The target was a DUF4406 domain-containing protein.

Target sequence: MKGTIAYIAGPITGRLETYEQEFAAAAAHLKGLGAVVLNPAMLPIGLKSHQSYMNICLPMLREAEAIVMLPGWQDSKGAQMELDEARRIGMPVWHFIHHPPHGAAPTLEVMHHGQ

Starting antibody Fv, numbered sequentially along each chain: VH: QVQLQQSGPGLVKPSGTLSLTCAVSGASISDDYYWSWVRQSPGRGLEWIGGIFSTGNADYSPSLKSRVTMSVDQPKNQFSLHLTSVTAADTAVYYCARLTLYNSYWGQGTLVTVSS VL: DIQLTQSPSSLSVSVGDRVTITCRASQAIDTGLAWYQQKPGKAPKLLLYAAYKLQSGVPSRFSGSGSGTDFTLTISSLQPEDFATYYCQHYFGGYFFGGGTKVEIK

Co-folded model of the target and the binder:
Amino acid sequence: MKGTIAYIAGPITGRLETYEQEFAAAAAHLKGLGAVVLNPAMLPIGLKSHQSYMNICLPMLREAEAIVMLPGWQDSKGAQMELDEARRIGMPVWHFIHHPPHGAAPTLEVMHHGQ
Amino acid sequence: QVQLQQSGPGLVKPSGTLSLTCAVSGASISDDYYWSWVRQSPGRGLEWIGGIFSTGNADYSPSLKSRVTMSVDQPKNQFSLHLTSVTAADTAVYYCARLTLYNSYWGQGTLVTVSS
Amino acid sequence: DIQLTQSPSSLSVSVGDRVTITCRASQAIDTGLAWYQQKPGKAPKLLLYAAYKLQSGVPSRFSGSGSGTDFTLTISSLQPEDFATYYCQHYFGGYFFGGGTKVEIK
């Protein structure tokens, strides 16, 4: 990831109490790997519509070189739209994996199709 | 290394349907990639026709959307183009392609002539 | 619905000439533009992406510039193998090409 511009995608709407921490943790991990991180969780929630967020986030995604999918992205319309655009343009896709049973550090793994 | 091999008839009668198939090797079409058809004629140059995900979700060029459909055959690792109500203006070399920001992979091209 | 307009549509040039091709987008596309080269009887080949980044294996005599709506492809010293048609392309909502510029060697 050194020098890679990475965009973080994941659920926000269903996780209003924790999403900032979840995105921030992923951002810190990616920065530790040497990435430049684009974190959409820094945008305010109070924008006028979902389309307003997408009108900002999709251009931001297009400046990235990789997308990193947080756990629960399957339940997020915004994250699915960002994944679709990343796939359409051929951007590398990674997923951020937690290993909670034994407190192991999070891992970053290439997202294989069909998972 | 992704490789694309085209098949389909090179002659179609006016008002008929143009049908082409692209066989993919070196990658699985079910791997949620995006697959395109592009055509080229002297009057219009390169023209993107549309693209499709392995899920069946498709985007079509606005100029062709009313006459075009695309499909994926996952078991055969193939994707296909159908263009209805063809005229002489649809005579072109047709390419299947995988287009990305960083790379492009193209089939060999198929000249399709619309003639009686 | 972003239109790309290339100019000129064709030009005749000599080996060693500096060649400049322009592409204008009807709306701002930041650096979201690619350049393709196509030789007769062959599929198009990606030369540059993100307006200015050279694809692997592309000679350094090719360069790109521009952001927003106005983009330029430059060949600093034309070589015989550079006879081709050149297309700009954007990827917003699809993969849309400009009308092409045919570069002919005198």
């Amino acid at each position: 990831m050194k020098g890679t511009i990475a965009y973080i995608a994941g659920p926000i709407t269903g996780r209003l109490e924790t999403y900032e921490q979840e995105f921030a943790a992923a951002a810190a991990h990616l920065k530790g790997l040497g990435a430049v991180v684009l974190n959409p969780a820094m945008l305010p929630i109070g924008l006028k519509s979902h389309q307003s967020y997408m009108n900002i986030c999709l251009p931001m995604l297009r400046e990235a070189e990789a997308i990193v999918m947080l756990p629960g992205w399957q339940d997020s319309k915004g994250a699915q739209m960002e994944l679709d655009e990343a796939r359409r343009i051929g951007m590398p896709v990674w997923h951020f994996i937690h290993h909670p049973p034994h407190g192991a550090a999070p891992t970053l793994e290439v997202m294989h199709h069909g998972q | 290394q992704v490789q694309l091999q085209q098949s389909g008839p090179g002659l179609v009668k006016p008002s008929g349907t143009l049908s082409l198939t692209c066989a993919v090797s070196g990658a699985s079409i079910s791997d949620d990639y995006y697959w395109s058809w592009v055509r080229q004629s002297p009057g219009r140059g390169l023209e993107w026709i549309g693209g499709i995900f392995s899920t069946g979700n498709a985007d079509y060029s606005p100029s062709l959307k009313s006459r075009v459909t695309m499909s994926v055959d996952q078991p055969k690792n193939q994707f296909s183009l159908h263009l209805t109500s063809v005229t002489a203006a649809d005579t072109a070399v047709y390419y299947c392609a995988r287009l990305t920001l960083y790379n492009s992979y193209w089939g060999q091209g198929t000249l399709v002539t619309v003639s009686s | 619905d972003i239109q790309l307009t290339q100019s000129p549509s064709s030009l005749s040039v000599s080996v060693g000439d500096r060649v400049t091709i322009t592409c204008r987008a009807s709306q701002a596309i930041d650096t979201g533009l690619a350049w393709y080269q196509q030789k007769p009887g062959k599929a198009p080949k990606l030369l540059l992406y993100a307006a200015y980044k050279l694809q692997s294996g592309v000679p350094s005599r090719f360069s790109g510039s521009g952001s927003g709506t106005d983009f330029t492809l430059t060949i600093s010293s034309l070589q015989p193998e550079d006879f081709a048609t050149y297309y700009c392309q954007h990827y917003f909502g699809g993969y849309f090409f400009g009308g092409g510029t045919k570069v002919e060697i005198k």

All structures and binding changes described here were predicted by computation, and none was measured.

The first variant combined VH Tyr102→Thr in CDR-H3 with VL Tyr95→Gln in CDR-L3. VH Tyr102 had rested against target Gly90, and VL Tyr95 had hydrogen-bonded to the backbone of target Arg88. The pair was predicted to bind far more weakly than the starting design, which remained the reference. No reliable binding pose emerged. Both replacements removed an aromatic ring from the interface, but their effects could not be separated here.

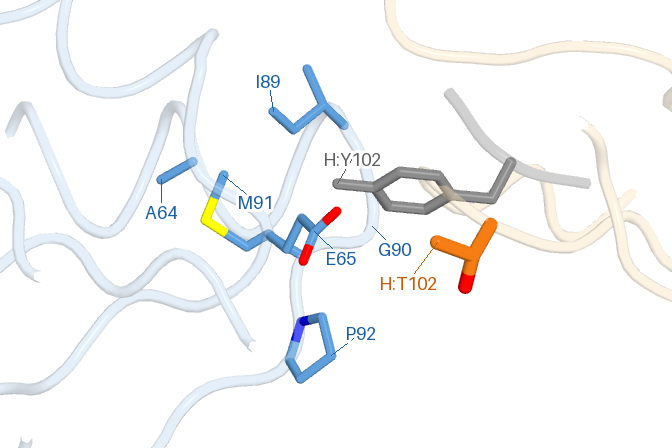
VH Tyr102→Thr near target Ile89, Gly90 and Met91, with the old side chain in gray, the new one in orange and target residues in blue. Dashes in these pictures mark polar contacts in a single prediction; the text follows the consensus of the predictions, so the two can differ.

Next came VH Ser30→Gly, VH Phe53→Glu and VL Gly93→Phe. VH Phe53, in CDR-H2, had packed against target Arg87 and Arg88, while VH Ser30 only grazed target His113 and VL Gly93 grazed target Arg88. The result was a large predicted loss, and the complex could not be modelled with confidence. Glutamate might seem a natural partner for arginines, but it lacks the flat face that a ring lays against them. The bulk added at VL 93 could also have contributed.

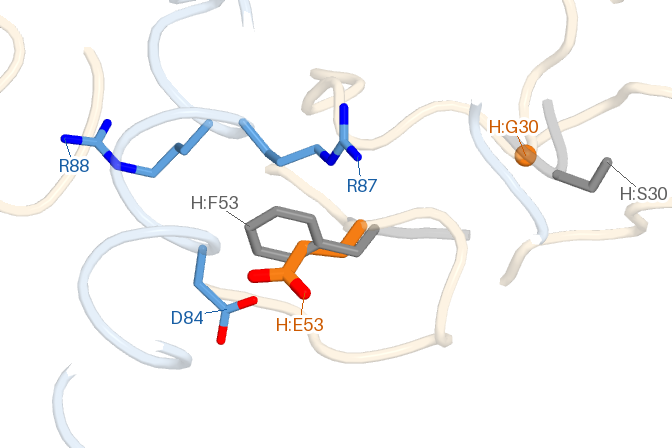
VH Phe53→Glu and VH Ser30→Gly, overlaid on the earlier pose, with target Asp84, Arg87 and Arg88.

VL Tyr95→Gln was then tried alone, changing the residue that bonded to the backbone of target Arg88. This variant was expected to be a much weaker binder and had no dependable pose. Glutamine can donate a hydrogen bond too, so the tyrosine's reach and rigidity probably mattered. This replacement was enough to account for the first variant's loss, leaving the effect of threonine at VH 102 unknown.

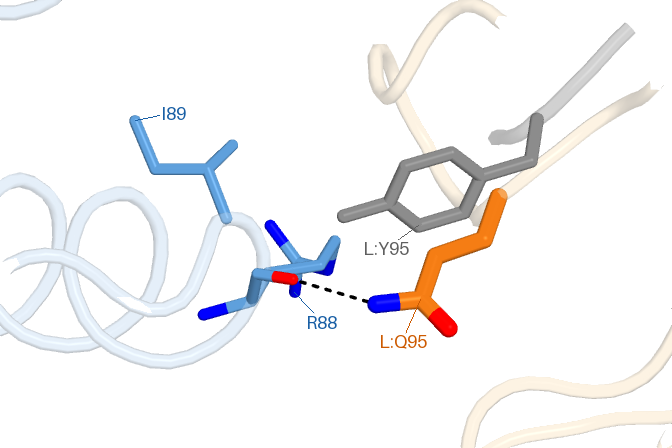
VL Tyr95→Gln beside target Arg88 and Ile89.

The following variant paired VH Asn57→Lys in CDR-H2 with VL Thr31→Pro in CDR-L1. The asparagine had no lasting target contact, and the threonine brushed target Glu63. It was predicted to bind more tightly and became the reference. VH Lys57 formed a salt bridge with target Asp84, and VL Pro31 packed against target Glu63. An unfavorable approach of VL Asp30 to that glutamate disappeared, as did VH Thr100's packing on target Ile89. Better charge matching was a plausible reason, though neither replacement was tested alone.

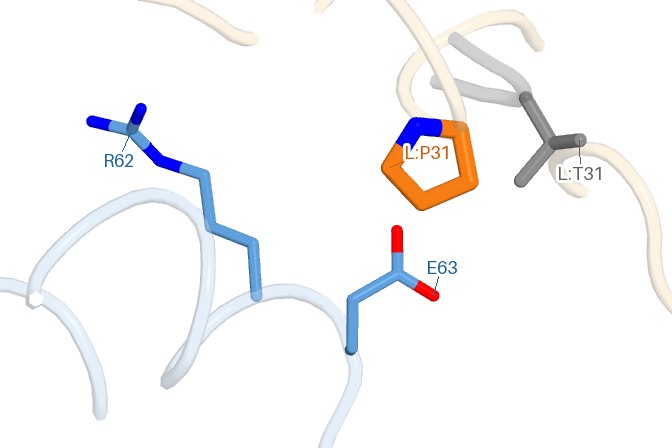
VL Thr31→Pro next to target Arg62 and Glu63.

VH Leu101→Arg changed a CDR-H3 residue that packed on target Ile89 and shared a backbone-to-backbone hydrogen bond with it. This brought a predicted gain, and the arginine was carried forward. It kept those interactions and added hydrogen bonds to the backbone of target Arg62 and Ala64. Its long stem could apparently stand in for leucine, while its charged tip reached carbonyl oxygens near the end of a target helix, a favorable place for positive charge.

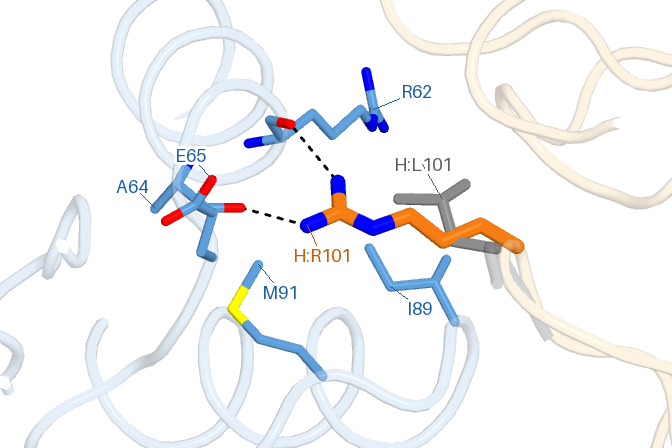
VH Leu101→Arg among target Arg62, Ala64 and Ile89.

Three VH replacements followed: Asp32→Ser, Arg101→Glu and Tyr102→Asn. VH Asp32, in CDR-H1, had formed a salt bridge with target Arg87, VH Arg101 had held target Arg62, Ala64 and Ile89, and VH Tyr102 had covered target Gly90. Binding was predicted to be far weaker, with no trustworthy pose. Serine cannot form a salt bridge, glutamate cannot donate hydrogen bonds to carbonyls, and asparagine offers little packing surface, so any of them could have been responsible.

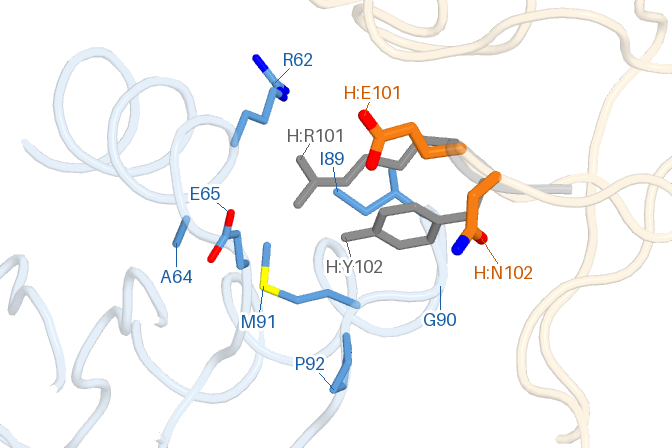
VH Arg101→Glu and VH Tyr102→Asn, overlaid on the earlier pose, with target Arg62, Ala64, Ile89 and Gly90.

Another variant carried VH Phe53→Tyr, VH Lys57→Asp and VH Tyr102→Asn. In the reference, these positions respectively packed on target Asp84, Arg87 and Arg88, paired with target Asp84, and lay against target Gly90. A much weaker binder was expected, and its placement on the target was uncertain. Putting a negative charge opposite target Asp84 was an obvious suspect, but the other replacements were not cleared.

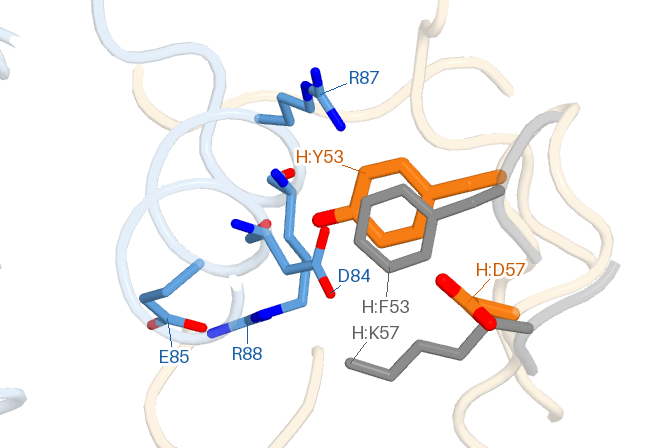
VH Phe53→Tyr and VH Lys57→Asp, overlaid on the earlier pose, with target Asp84, Arg87 and Arg88.

VL Gly32→Tyr put a large side chain at a CDR-L1 position with no consistent target contact. The predicted loss was large, so the reference stayed. Yet the tyrosine packed on target Arg62 and Glu63 and hydrogen-bonded to the former's backbone and to the latter. These contacts did not explain the result, and showed that touching more of the target need not improve a design.

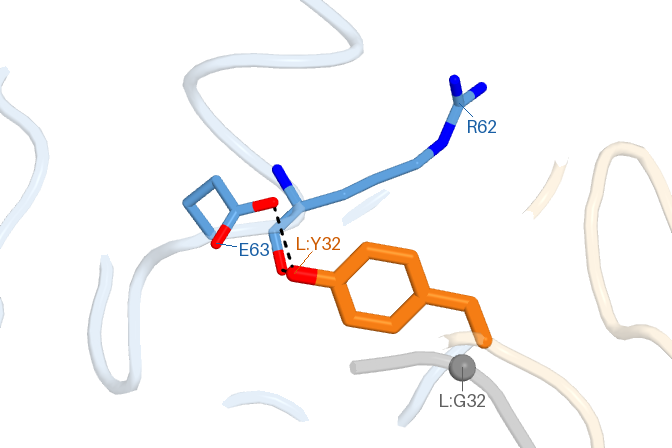
VL Gly32→Tyr beside target Arg62 and Glu63.

VH Asp32→Glu, VH Tyr102→Ile and VL Pro31→Phe were tried together. The old residues had, respectively, paired with target Arg87, packed on target Gly90, and lightly touched target Arg62 and Glu63. The variant was predicted to bind more weakly. The pose shifted, and none of the new side chains held a steady contact. VH Arg101 lost its bonds to the backbone of target Arg62 and Ala64, and VL Asp30 again approached target Glu63. Keeping a negative charge at VH 32 was not enough to preserve the salt bridge in this combination.

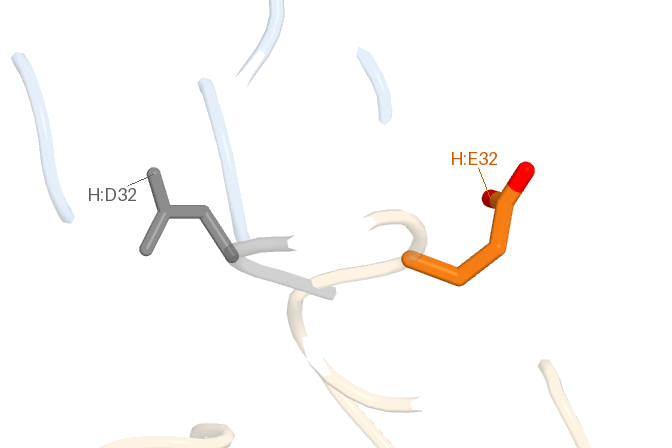
VH Asp32→Glu, with the old binder laid onto the new pose and no target residue near enough to draw.

The next variant joined VH Asp32→Arg to VL Tyr91→His. The aspartate had paired with target Arg87. The CDR-L3 tyrosine had packed on target Arg62 and Ile89 and bonded through its own backbone to target Arg88. Far weaker binding was predicted, and the antibody sat in a different pose. VH Arg32 now formed a salt bridge with target Glu63 and bonded to the backbone of target Arg62, while VL His91 bonded to target Arg87 and packed on target Val93. Repulsion between VH Arg32 and target Arg87 may have disfavored the original arrangement.

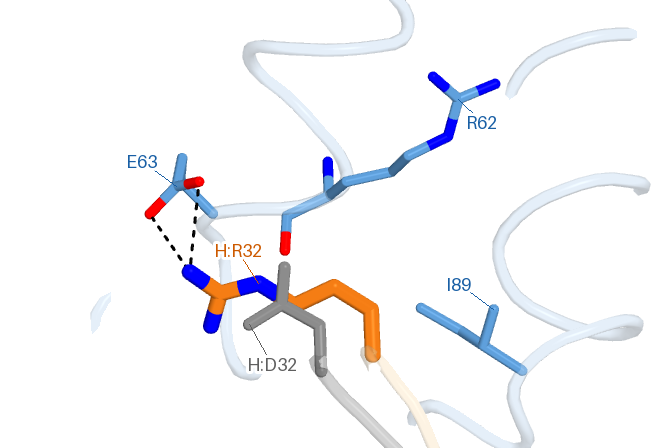
VH Asp32→Arg, with the old binder laid onto the new pose, near target Arg62, Glu63 and Ile89.

VH Phe53→Lys came with VL Asp30→His and VL Tyr91→Phe. VH Phe53 had lain against target Asp84, Arg87 and Arg88, VL Asp30 had skimmed target Glu63, and VL Tyr91 had contacted target Arg62, Arg88 and Ile89. This was expected to be a far weaker binder, and no convincing pose was found. Exchanging a ring for a positive charge beside the target's arginines was a likely cost, although it was not isolated.

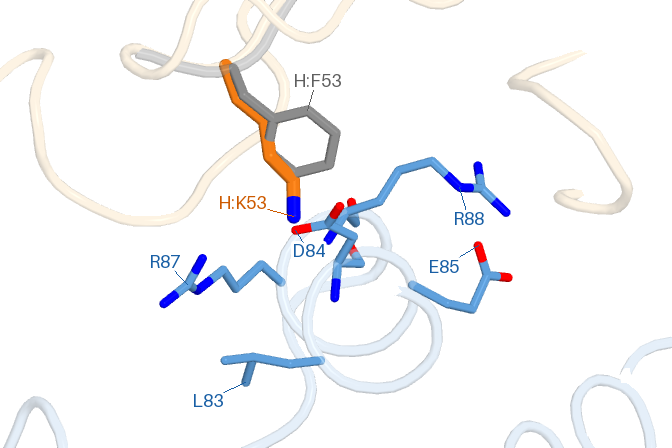
VH Phe53→Lys, overlaid on the earlier pose, with target Asp84, Arg87 and Arg88.

Then came three VL replacements: Asp30→Asn, Gly32→Tyr and Phe92→Gln. VL Asp30 had lightly touched target Glu63, VL Gly32 had no regular partner, and VL Phe92 had packed on target Arg62. The variant was predicted to bind more tightly and took over as the reference. All three new residues made only glancing contacts, with target Arg62 or its neighbors up to Glu65. However, VL Tyr91 gained a hydrogen bond and packing with target Glu85, while VH Lys57 came near the like-charged target Arg88.

The same VL Gly32→Tyr had caused a large predicted loss alone, so its effect depended on its neighbors. Removing a negative charge and a bulky ring nearby may have let the light chain settle differently.

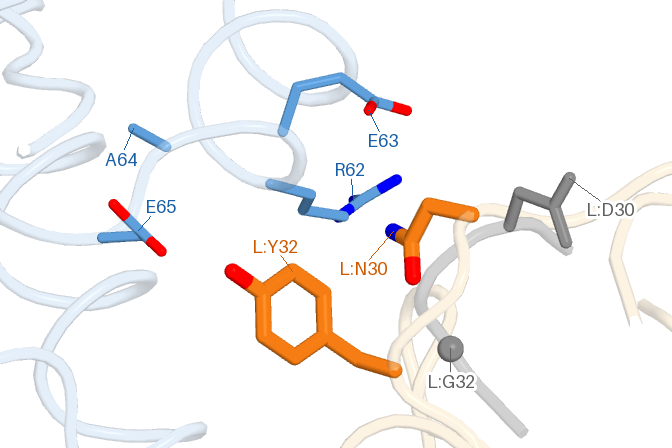
VL Gly32→Tyr and VL Asp30→Asn alongside target Arg62, Glu63, Ala64 and Glu65.

VH Leu99→Asp, VL Asn30→Tyr and VL Tyr32→Arg all altered residues with slight contacts: the leucine with target Arg88, and the other two with the stretch beginning at target Arg62. A large predicted loss followed, without a credible pose. Such light contacts did not explain it, though a new charge at the base of CDR-H3 or crowding in CDR-L1 might have disturbed the loops.

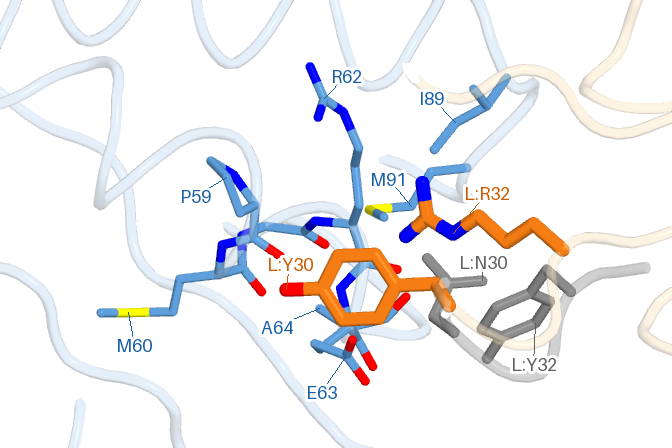
VL Tyr32→Arg and VL Asn30→Tyr, overlaid on the earlier pose, with target Arg62, Glu63 and Ala64.

A further variant combined VH Phe53→Gln, VH Tyr102→Trp and VL Gln92→Trp. VH Phe53 had packed on target Asp84, Arg87 and Arg88, VH Tyr102 had sat on target Gly90, and VL Gln92 had just reached target Arg62. It was predicted to bind much more weakly and could not be placed reliably. Losing the ring at VH 53 may have mattered, or the tryptophans may have been too large.

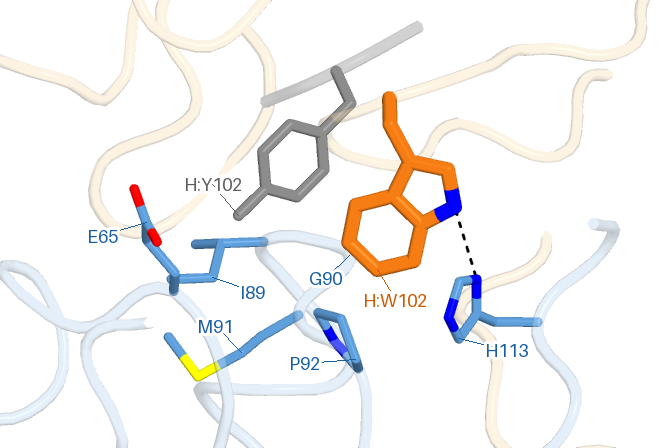
VH Tyr102→Trp near target Ile89, Gly90, Met91 and Pro92.

VL Tyr91→Met was made alone, at a residue that now hydrogen-bonded to target Glu85 and packed on target Glu85, Arg88 and Ile89. The variant was expected to be a weaker binder. Methionine kept only the packing on target Ile89, and VH Thr100 lost its contact with that residue, which it had regained in the reference. A flexible nonpolar chain apparently could not replace both the ring and its hydroxyl.

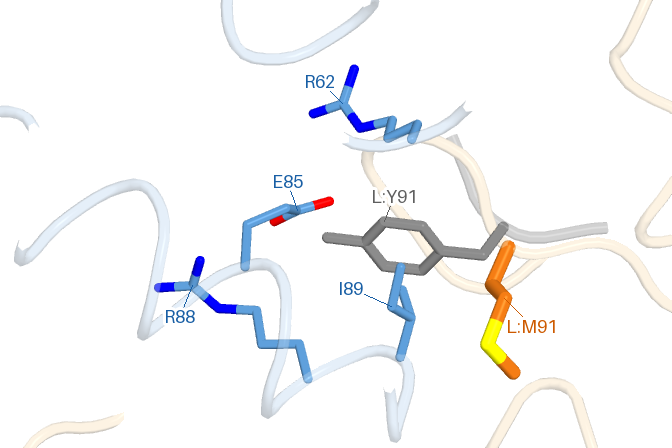
VL Tyr91→Met among target Glu85, Arg88 and Ile89.

VL Tyr32→Trp was paired with VL Tyr91→Ser. The first tyrosine had brushed target Arg62 through Glu65, and the second had engaged target Glu85, Arg88 and Ile89. The outcome was a predicted loss. The tryptophan grazed target Arg62 and Glu65, and the serine hardly reached target Ile89. VH Tyr102 picked up packing on target Pro92, but VH Thr100 again left target Ile89. Serine's hydroxyl was probably too close to the backbone to reach target Glu85.

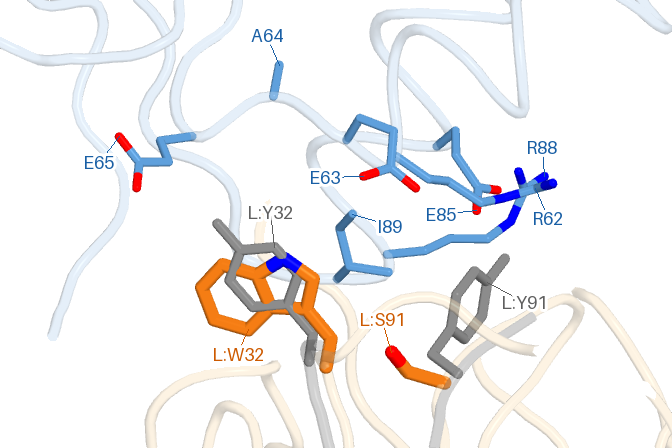
VL Tyr91→Ser and VL Tyr32→Trp with target Arg62, Glu65, Glu85 and Ile89.

VH Arg101→Gly was combined with VL Tyr91→His and VL Tyr95→Arg. VH Arg101 had held target Arg62, Ala64 and Ile89, VL Tyr91 had met target Glu85, Arg88 and Ile89, and VL Tyr95 had bonded to the backbone of target Arg88. Much weaker binding was predicted, with no well-defined pose. Each position had already proved influential alone, so the loss may have had several causes.

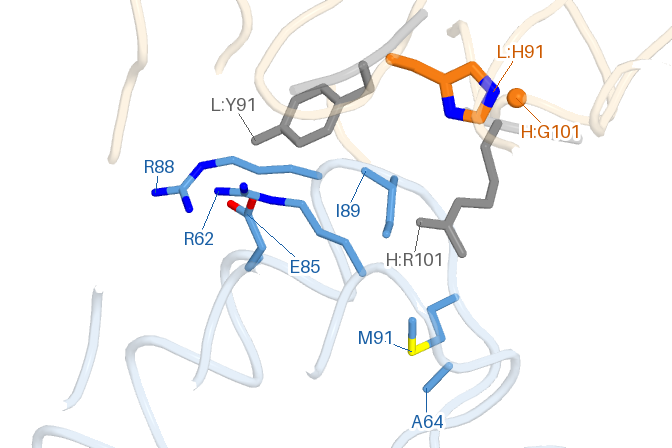
VL Tyr91→His and VH Arg101→Gly, overlaid on the earlier pose, with target Arg62, Ala64, Glu85 and Ile89.

The best design overall carried VH Asn57→Lys and Leu101→Arg, together with VL Asp30→Asn, Thr31→Pro, Gly32→Tyr and Phe92→Gln. It was predicted to bind far more tightly than the starting antibody, with a confidently modelled interface.

Its sequence: VH: QVQLQQSGPGLVKPSGTLSLTCAVSGASISDDYYWSWVRQSPGRGLEWIGGIFSTGKADYSPSLKSRVTMSVDQPKNQFSLHLTSVTAADTAVYYCARLTRYNSYWGQGTLVTVSS VL: DIQLTQSPSSLSVSVGDRVTITCRASQAINPYLAWYQQKPGKAPKLLLYAAYKLQSGVPSRFSGSGSGTDFTLTISSLQPEDFATYYCQHYQGGYFFGGGTKVEIK

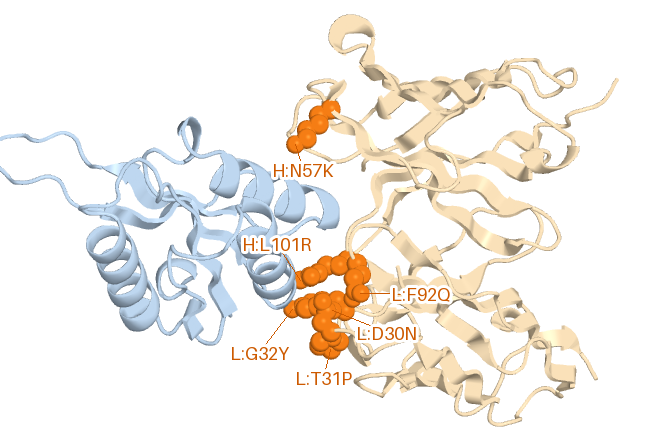
The whole final complex, with the target in pale blue, the binder in pale orange and side chains that differ from the start as orange spheres.

The predictions favored a binder that gripped the target from Asp84 to Gly90 and reached across to the backbone of target Arg62 and Ala64. The clearest preferences came from single replacements: arginine at VH 101 to pack on target Ile89 and bond to that backbone, tyrosine at VL 95 for the backbone of target Arg88, and tyrosine at VL 91 for target Glu85 and Ile89.

Other features were supported only by combined replacements or by the modelled contacts. Charges were matched, with VH Asp32 opposite target Arg87, VH Asp59 opposite target Arg88 and VH Lys57 opposite target Asp84. Aromatic rings supplied packing, with VH Tyr34 and VH Phe53 against the target's arginines and VH Tyr102, alongside VH Thr100, over target Gly90.

The predictions argued against variants that reversed the charges at VH 32, 57 or 101, or traded the central rings for smaller or flexible side chains. Near target Arg62 and Glu63 they favored light contact from neutral residues, and accepted tyrosine at VL 32 only when its neighbors changed with it.